# Fitting a helical minibinder to gluconokinase

This site on bacterial gluconokinase poses a mixed chemical problem. A glycine-rich loop exposes backbone amides beside charged side chains, while nonpolar patches lie on either side. A binder has to cover that surface and compensate for the water it strips from any polar group it buries.

Target sequence: MTDEILTSRPAAAEPARAAPAPQQPIVVMGVQGCGKSTVGRHLAEALGMPFEDGDDLHSAEARAKMASGHPLTDEDRLPWLTRIAERIRESVESGDPLVVACSALKHGYRDLMRGIVPTLVFVELYGDQALIAERLTHRNHEYMPPALLDSQFATLEPLGADEAGLRVNLANTPDGIVGLALQYLK

The starting binder has 66 residues, arranged as two helices and a short tail: SEERRRLRERFERYFVEEFRAAARRTEEARRRGASPEEYAAALREELEADGDLELFYLEFDGGDAQ

The predicted pose of the binder on its target:
């Protein structure tokens, strides 16, 4: 059966004719350490779309909390996720849909965002925890305990079959990762 | 604390600058028309530096950029 995400588009089967399909806004998601901003920026460049890092959209209050060393709670994250989705909606309304890097680890977080931006598509970067943990060992370990990556993987709810998007394995070459996403999105 | 805040600022600056430098090298490789192998190597370095910055935020802030 042709259940590929591309076949779910209302292209030829819908009443519209000759009108090009608009580019959909994109969130590049995954655990911390997977390189979401790099993939997102290069993907955006290849698509001719603007790119924003979701980290830049935290409120001043949330930024102050993180800078003081206090981690954000789920309660803190909901307004931030809403702000990201609203920014994405604005970009769609202005005709310049965004690519945004955002961990978006929980299905409920993605549901919130899709509730605001129904056309939103997710690109999940996933990989062997050992591969990502190896990246941790290249940092100054005095300040970076390894156990926090376990909590990221424990929190992760992978992109589901009911969600618009694709999962790309980080074992691919970096340009292969971007290429696979482009093939899906075009 | 004040000491923790100063330490965070120092490390953040370091990792941000490492990531930006790697990103510039990838762009330079692209503009120069570097071989596919050279370009892939630069992009891998950028991906790794990006990941290092993400992990800095995870470790230091306990729950990153989400």
């Amino acid at each position: 059966m042709t259940d590929e995400i591309l076949t779910s588009r209302p292209a030829a089967a819908e009443p519209a004719r000759a009108a090009p399909a608009p580019q959909q806004p994109i969130v590049v998601m995954g655990v911390q350490g997977c390189g979401k901003s790099t993939v997102g920026r290069h993907l955006a460049e290849a698509l001719g779309m603007p790119f924003e890092d979701g980290d830049d959209l935290h409120s001043a209050e949330a930024r102050a909390k993180m800078a003081s060393g206090h981690p954000l709670t789920d309660e803190d994250r909901l307004p931030w996720l809403t702000r990201i989705a609203e920014r994405i909606r604005e970009s769609v309304e202005s005709g310049d849909p965004l690519v945004v890097a955002c961990s978006a680890l929980k299905h409920g977080y993605r549901d919130l965002m899709r509730g605001i931006v129904p056309t939103l598509v997710f690109v999940e970067l996933y990989g062997d925890q050992a591969l990502i943990a190896e990246r941790l060992t290249h940092r100054n370990h005095e300040y970076m305990p390894p156990a926090l990556l376990d909590s990221q993987f424990a929190t992760l709810e992978p992109l589901g079959a009911d969600e618009a998007g694709l999962r790309v394995n980080l074992a691919n070459t970096p340009d292969g990762i971007v290429g696979l996403a482009l093939q899906y999105l075009k | 604390s004040e000491e923790r805040r100063r330490l965070r600022e120092r490390f953040e600056r370091y990792f941000v600058e490492e990531f930006r430098a790697a990103a510039r090298r990838t762009e330079e490789a692209r503009r120069r028309g570097a071989s596919p192998e050279e370009y892939a190597a630069a992009l891998r370095e950028e991906l790794e530096a990006d990941g290092d910055l993400e992990l800095f935020y995870l470790e230091f802030d306990g729950g990153d950029a989400q």

Every structure and effect reported here comes from a computed prediction, not a measurement. Each design is made from, and compared with, the best one so far, called the working design.

## T26Q/E46H

So here's the deal with the T26Q/E46H design: it is predicted to bind far worse than the starting binder. Originally, E46 on binder helix 2 rests against target T38 and hydrogen-bonds to target H42, which T26 on helix 1 only grazes. The altered binder cannot be placed reliably. Losing the glutamate's hydrogen bond is a plausible cause, though the two changes cannot be separated. Neither is kept.

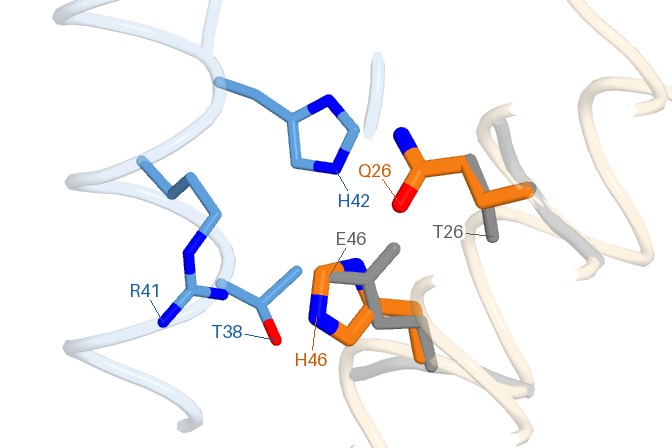
E46H/T26Q is overlaid on the earlier pose near target T38, R41 and H42, with old side chains gray, new ones orange and target residues blue. These views use one predicted model apiece and draw its polar contacts as dashes; the text goes by what most predictions agree on, which may be fewer bonds.

## F19Y

F19Y appears inconsequential for predicted binding. On binder helix 1, phenylalanine lightly brushes target T38 and R41, whereas tyrosine hydrogen-bonds to T38. Binder E59 also gains a hydrogen bond to target Y143. Such bonds may do little more than replace bonds to water. The working design stays as it is.

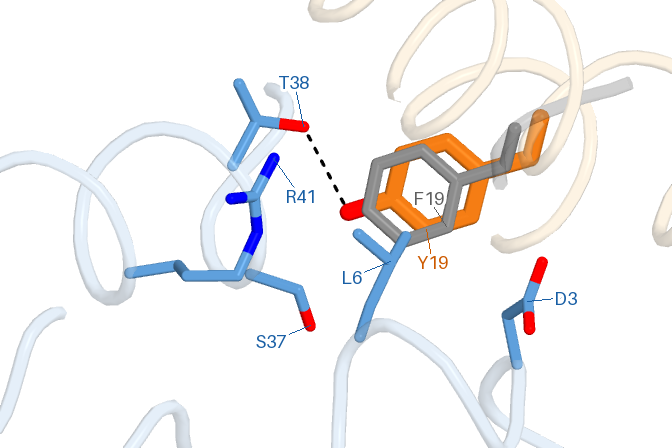
F19Y is shown with target S37, T38 and R41.

## L43I/F56M

With L43I/F56M in place, the target is predicted to be engaged about as well as by the working design. Both positions are on binder helix 2. Isoleucine retains leucine's contacts with target H42 and P174 but loses D175. Methionine just reaches target Y143, where phenylalanine has no consistent partner. These modest nonpolar swaps are not carried forward.

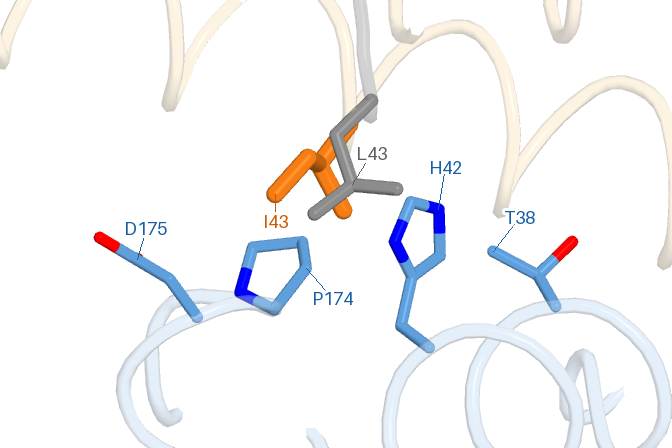
L43I is shown among target T38, H42, P174 and D175.

## E54L/F60T/D61V

As long as E54L/F60T/D61V is included, the binder is expected to fall far short of the working design. On binder helix 2, E54 hydrogen-bonds to the backbone of target G33, C34, G35 and K36 and forms a salt bridge with K36. Leucine cannot satisfy this anion-friendly cradle. Further along, binder F60 skims target G69, and binder D61 lies against target M66.

No dependable pose emerges after the changes. The missing E54 carboxylate is the likeliest cause, but it is not tested alone. All three changes are dropped.

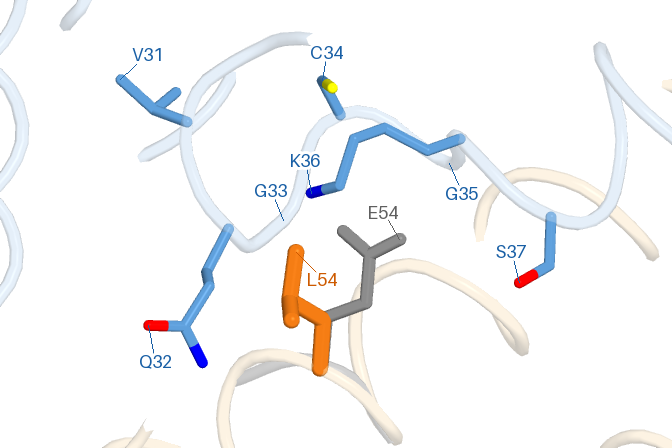
E54L is overlaid on the earlier pose beside target residues V31 through S37.

## L55M/E59Q/D64E

Where L55M/E59Q/D64E is made, this binder's predicted affinity climbs. On binder helix 2, M55 keeps leucine's contacts with target G33 and L136 and extends to L148 and L149. Binder Q59 stays against target L148, trades P145 for Y143, and hydrogen-bonds to the Y143 backbone. In the tail, position 64 gives up a backbone hydrogen bond to target Q32 and meets target M66, remaining near the like charge of target D55. Binder F15 also gains contact with target M144.

Fuller coverage of this nonpolar patch may explain the gain, although no single change can be credited. All three enter the working design.

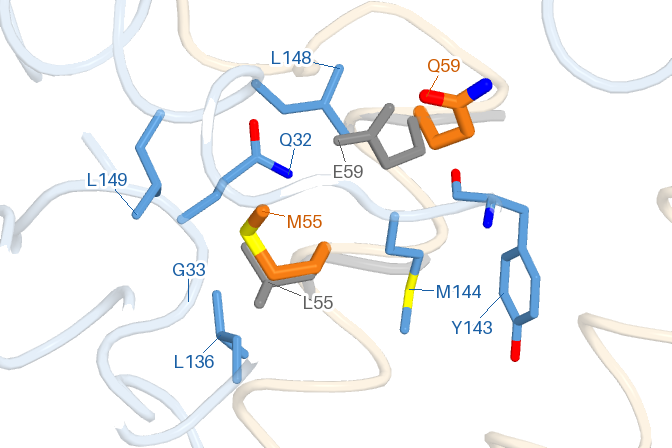
L55M/E59Q is shown with target G33, L136, Y143, M144, L148 and L149.

## T26H/L47Y/Q66Y

Were the binder to take on T26H/L47Y/Q66Y, the predicted result would be a large loss of binding. Binder H26 settles more fully against target H42. On helix 2, Y47 adds target V39, R135 and P174 to leucine's contacts with G35 and T38, along with a backbone hydrogen bond to R135. The binder's last residue moves from target R77 to D55.

Meanwhile, binder M55 loses target L148, and binder Q59 loses its bond to the target Y143 backbone. Those losses, or the cost of burying a tyrosine hydroxyl, may outweigh the added contacts. The design is set aside.

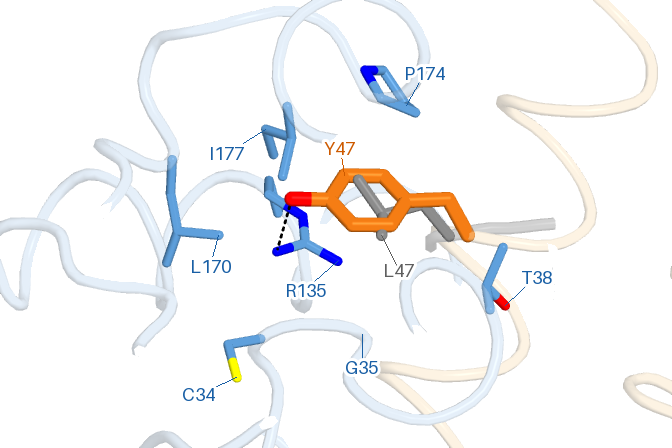
L47Y is shown among target G35, T38, R135, P174 and I177.

## G51L

Here's the deal with G51L: modelled binding stays about the same. The glycine on binder helix 2 makes only glancing contact with target G33, G35 and L136. Leucine presses against G33 and R135, and the pose shifts.

Binder F19 now meets target S37, while binder E48 and E54 gain hydrogen bonds to target H138 and Q32, respectively. In exchange, binder F11, F15 and L47 lose their respective contacts with target Y143, M144 and G35. Gains and losses seem to cancel, and glycine stays.

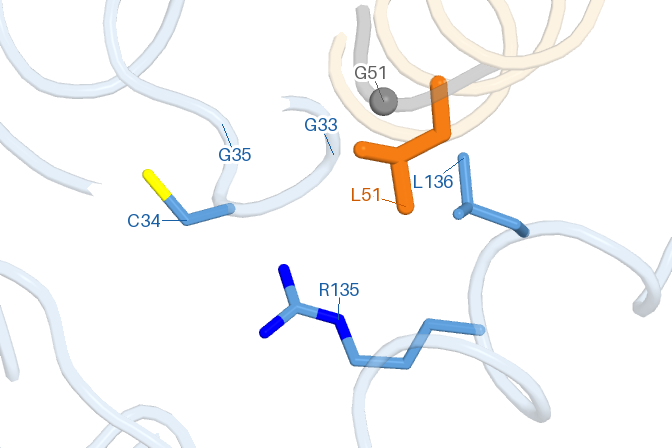
G51L is shown with target G33, C34, G35, R135 and L136.

## R8L/D50L

R8L/D50L appears severely detrimental to predicted binding. On binder helix 2, D50 hydrogen-bonds to the backbone of target S37 and T38 and to the T38 side chain. A carboxylate suits this spot at the start of a target helix, where amides lack partners.

The altered binder adopts a different pose, with L50 against target D55, H58, R63 and M66. On helix 1, position 8 loses its contact with target A67. Removing the aspartate may release an anchor, though R8L could contribute. Neither change is kept.

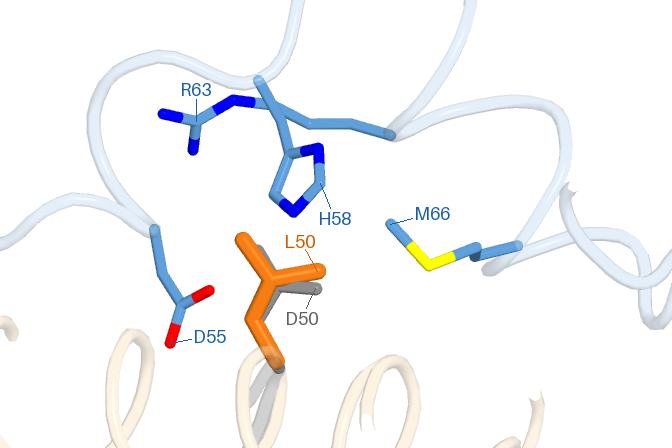
D50L is shown near target D55, H58, R63 and M66, with the old binder overlaid on the new pose.

## F19Y/L47F

With F19Y/L47F in place, the target is predicted to be engaged better than by the working design. Binder F47 retains leucine's contacts with target G35 and T38 and adds C34, V39, R135, L170, P174 and I177. Binder Y19 remains at the fringe, grazing target R41 as well as S37 and T38.

Because F19Y alone makes little difference in the starting binder, the likelier contributor is the phenyl ring, which fills a largely nonpolar pocket without bringing a hydroxyl. Both changes join the working design.

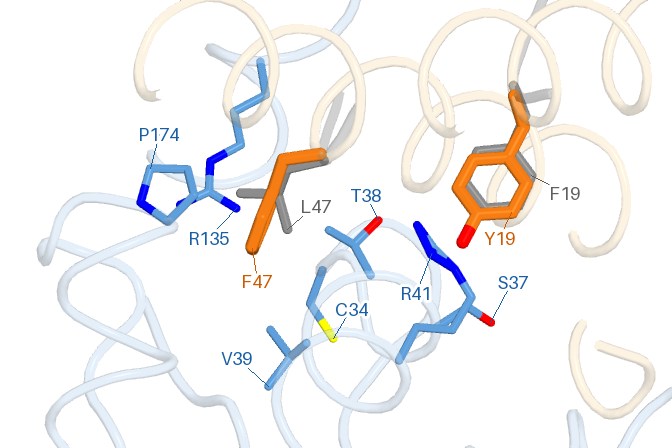
L47F/F19Y is shown with target S37, T38, V39, R41, R135 and P174.

## E27Q

As long as E27Q is included, the binder is expected to track the working design closely. E27 on binder helix 1 sits near the like charge of target E45, and glutamine removes that pairing without forming a stable contact. The repulsion may be weak because water screens it. The glutamate stays.

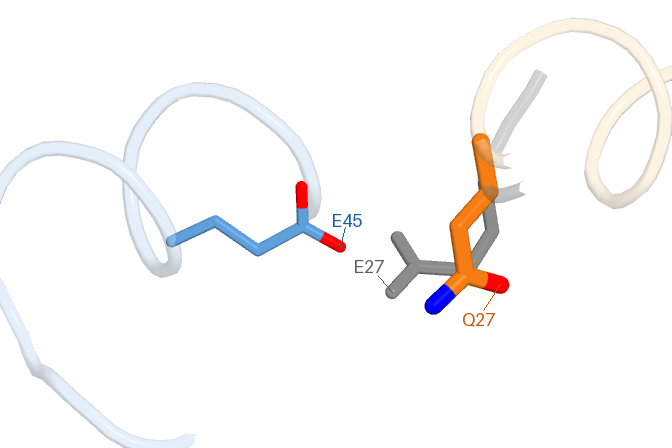
E27Q is shown beside target E45.

## Y19M/F47R

Where Y19M/F47R is made, computed affinity drops steeply. The changes replace binder Y19, with its light contacts around target T38, and the pocket-filling ring of binder F47. No trustworthy pose is available to show new contacts. A charged arginine is probably ill suited to the space beside target V39, I177 and the positive R135, but Y19M may share responsibility. Both changes are discarded.

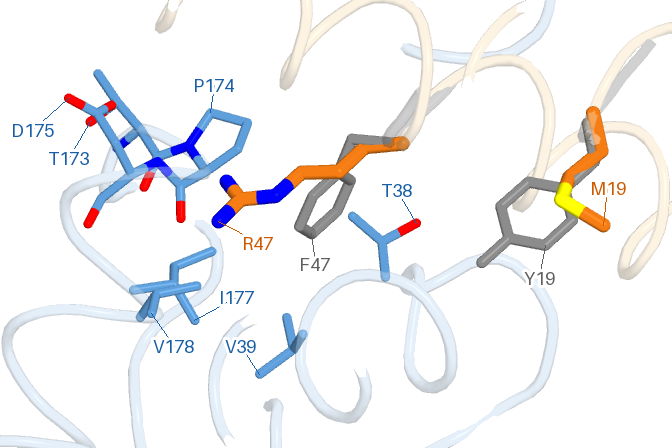
F47R/Y19M is overlaid on the earlier pose near target T38, V39, P174 and I177.

## R5Q

Were the binder to take on R5Q, the result would be essentially no change in predicted binding. Near the start of binder helix 1, arginine skims target A67 and S68, while glutamine sits more snugly against A67. This small adjustment seems to matter little, and it is not adopted.

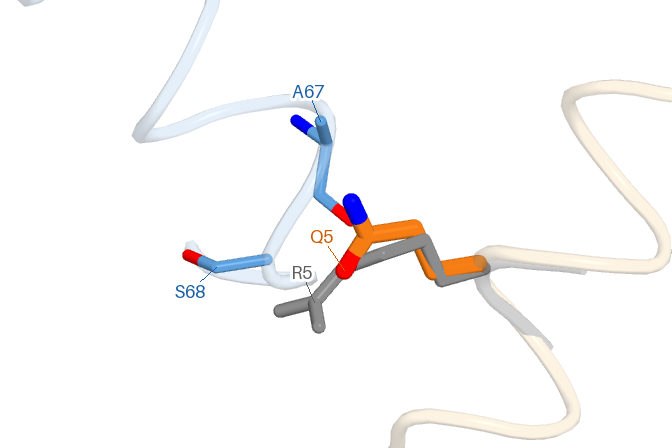
R5Q is shown beside target A67 and S68.

## F47I

So here's the deal with F47I: it is predicted to bind worse than the working design. Isoleucine still reaches target T38, V39 and P174 but gives up C34, G35, R135, L170 and I177. Binder F15 and L43 also lose target M144 and D175, respectively. New contacts from binder Y19, R44 and M55 apparently do not compensate.

This design isolates position 47 and suggests that being nonpolar is not enough: the pocket favors the reach of a phenyl ring. F47 stays.

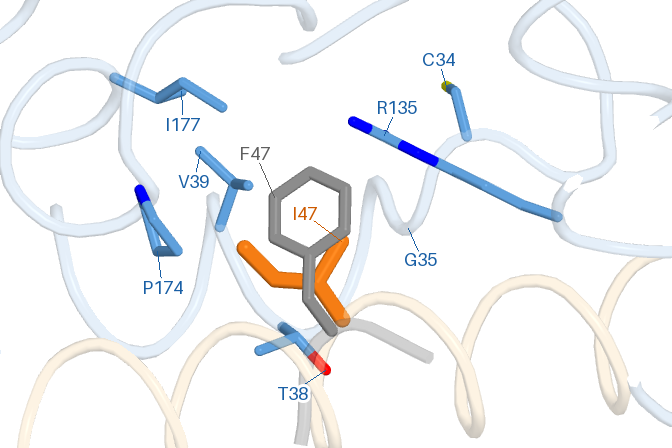
F47I is shown among target C34, G35, T38, V39, R135, P174 and I177.

## E12R

E12R appears beneficial to predicted binding. Neither glutamate nor arginine at this position on binder helix 1 touches the target consistently, although binder F60 gains contact with target M144. The charge reversal might act indirectly, but the local contacts do not explain the result. E12R enters the working design.

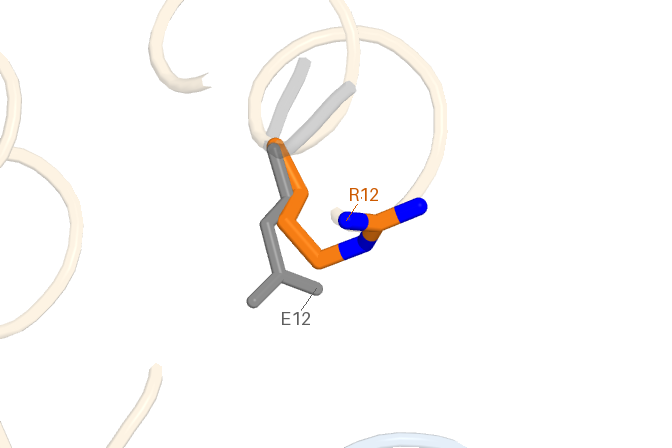
E12R is shown with no target residue close enough to be drawn.

## R44H/D52E/E54A

With R44H/D52E/E54A in place, the target is predicted to be engaged far worse than by the working design. All three positions lie on binder helix 2. Alanine at 54 touches only target Q32, forfeiting the loop hydrogen bonds and the salt bridge to target K36. Binder D52 rests on target T137 and hydrogen-bonds to N140, whereas E52 merely brushes target L136. Position 44 grazes target P174 either way.

The pose shifts, and binder helix 1 exchanges several contacts. The result again points to the E54 carboxylate without isolating it. None of these changes is kept.

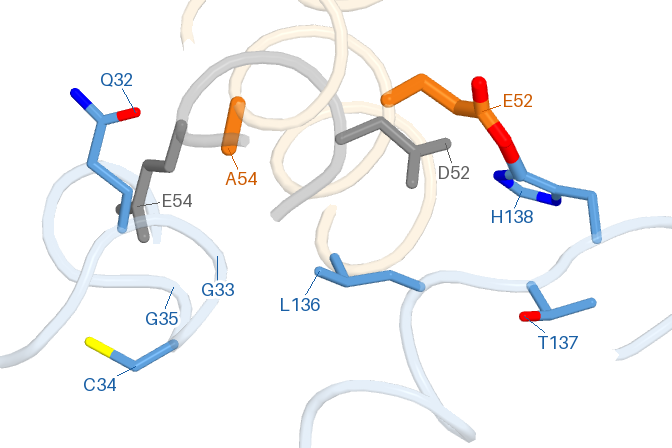
E54A/D52E is shown with target Q32, G33, C34, G35, L136 and T137.

## What this target wants from a binder

The best design overall carries E12R/F19Y/L47F/L55M/E59Q/D64E and is predicted to bind far better than the starting binder.

Final sequence: SEERRRLRERFRRYFVEEYRAAARRTEEARRRGASPEEYAAALREEFEADGDLEMFYLQFDGGEAQ

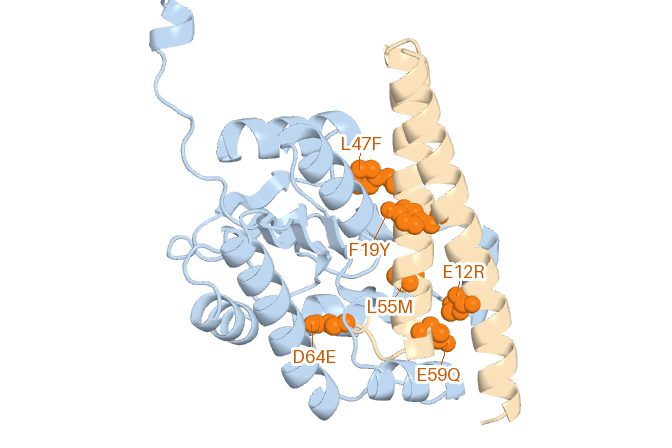
The final complex is shown with the target pale blue, the binder pale orange and side chains that differ from the start as orange spheres.

The predictions favor an acidic center on binder helix 2. E54 meets the target's G33–K36 backbone and the K36 charge, D50 caps the target helix at S37 and T38, and E46 pairs with target R41 and H42. Every design that replaces one of these acids fares far worse, though each carries other changes too.

On one flank, they favor phenylalanine at binder position 47, against target V39, P174 and I177. On the other, they favor a flexible, nonpolar M55 and a hydrogen-bonding Q59 near target Y143, M144 and L148, a pair tested only together with E64. Arginine is preferred to glutamate at binder position 12, for reasons that remain unclear.

The predictions argue against stripping the central carboxylates or shrinking F47 and, less cleanly, against tyrosine or arginine at 47. They also caution against assuming that an extra contact will help, since a local gain can come with losses elsewhere in the interface.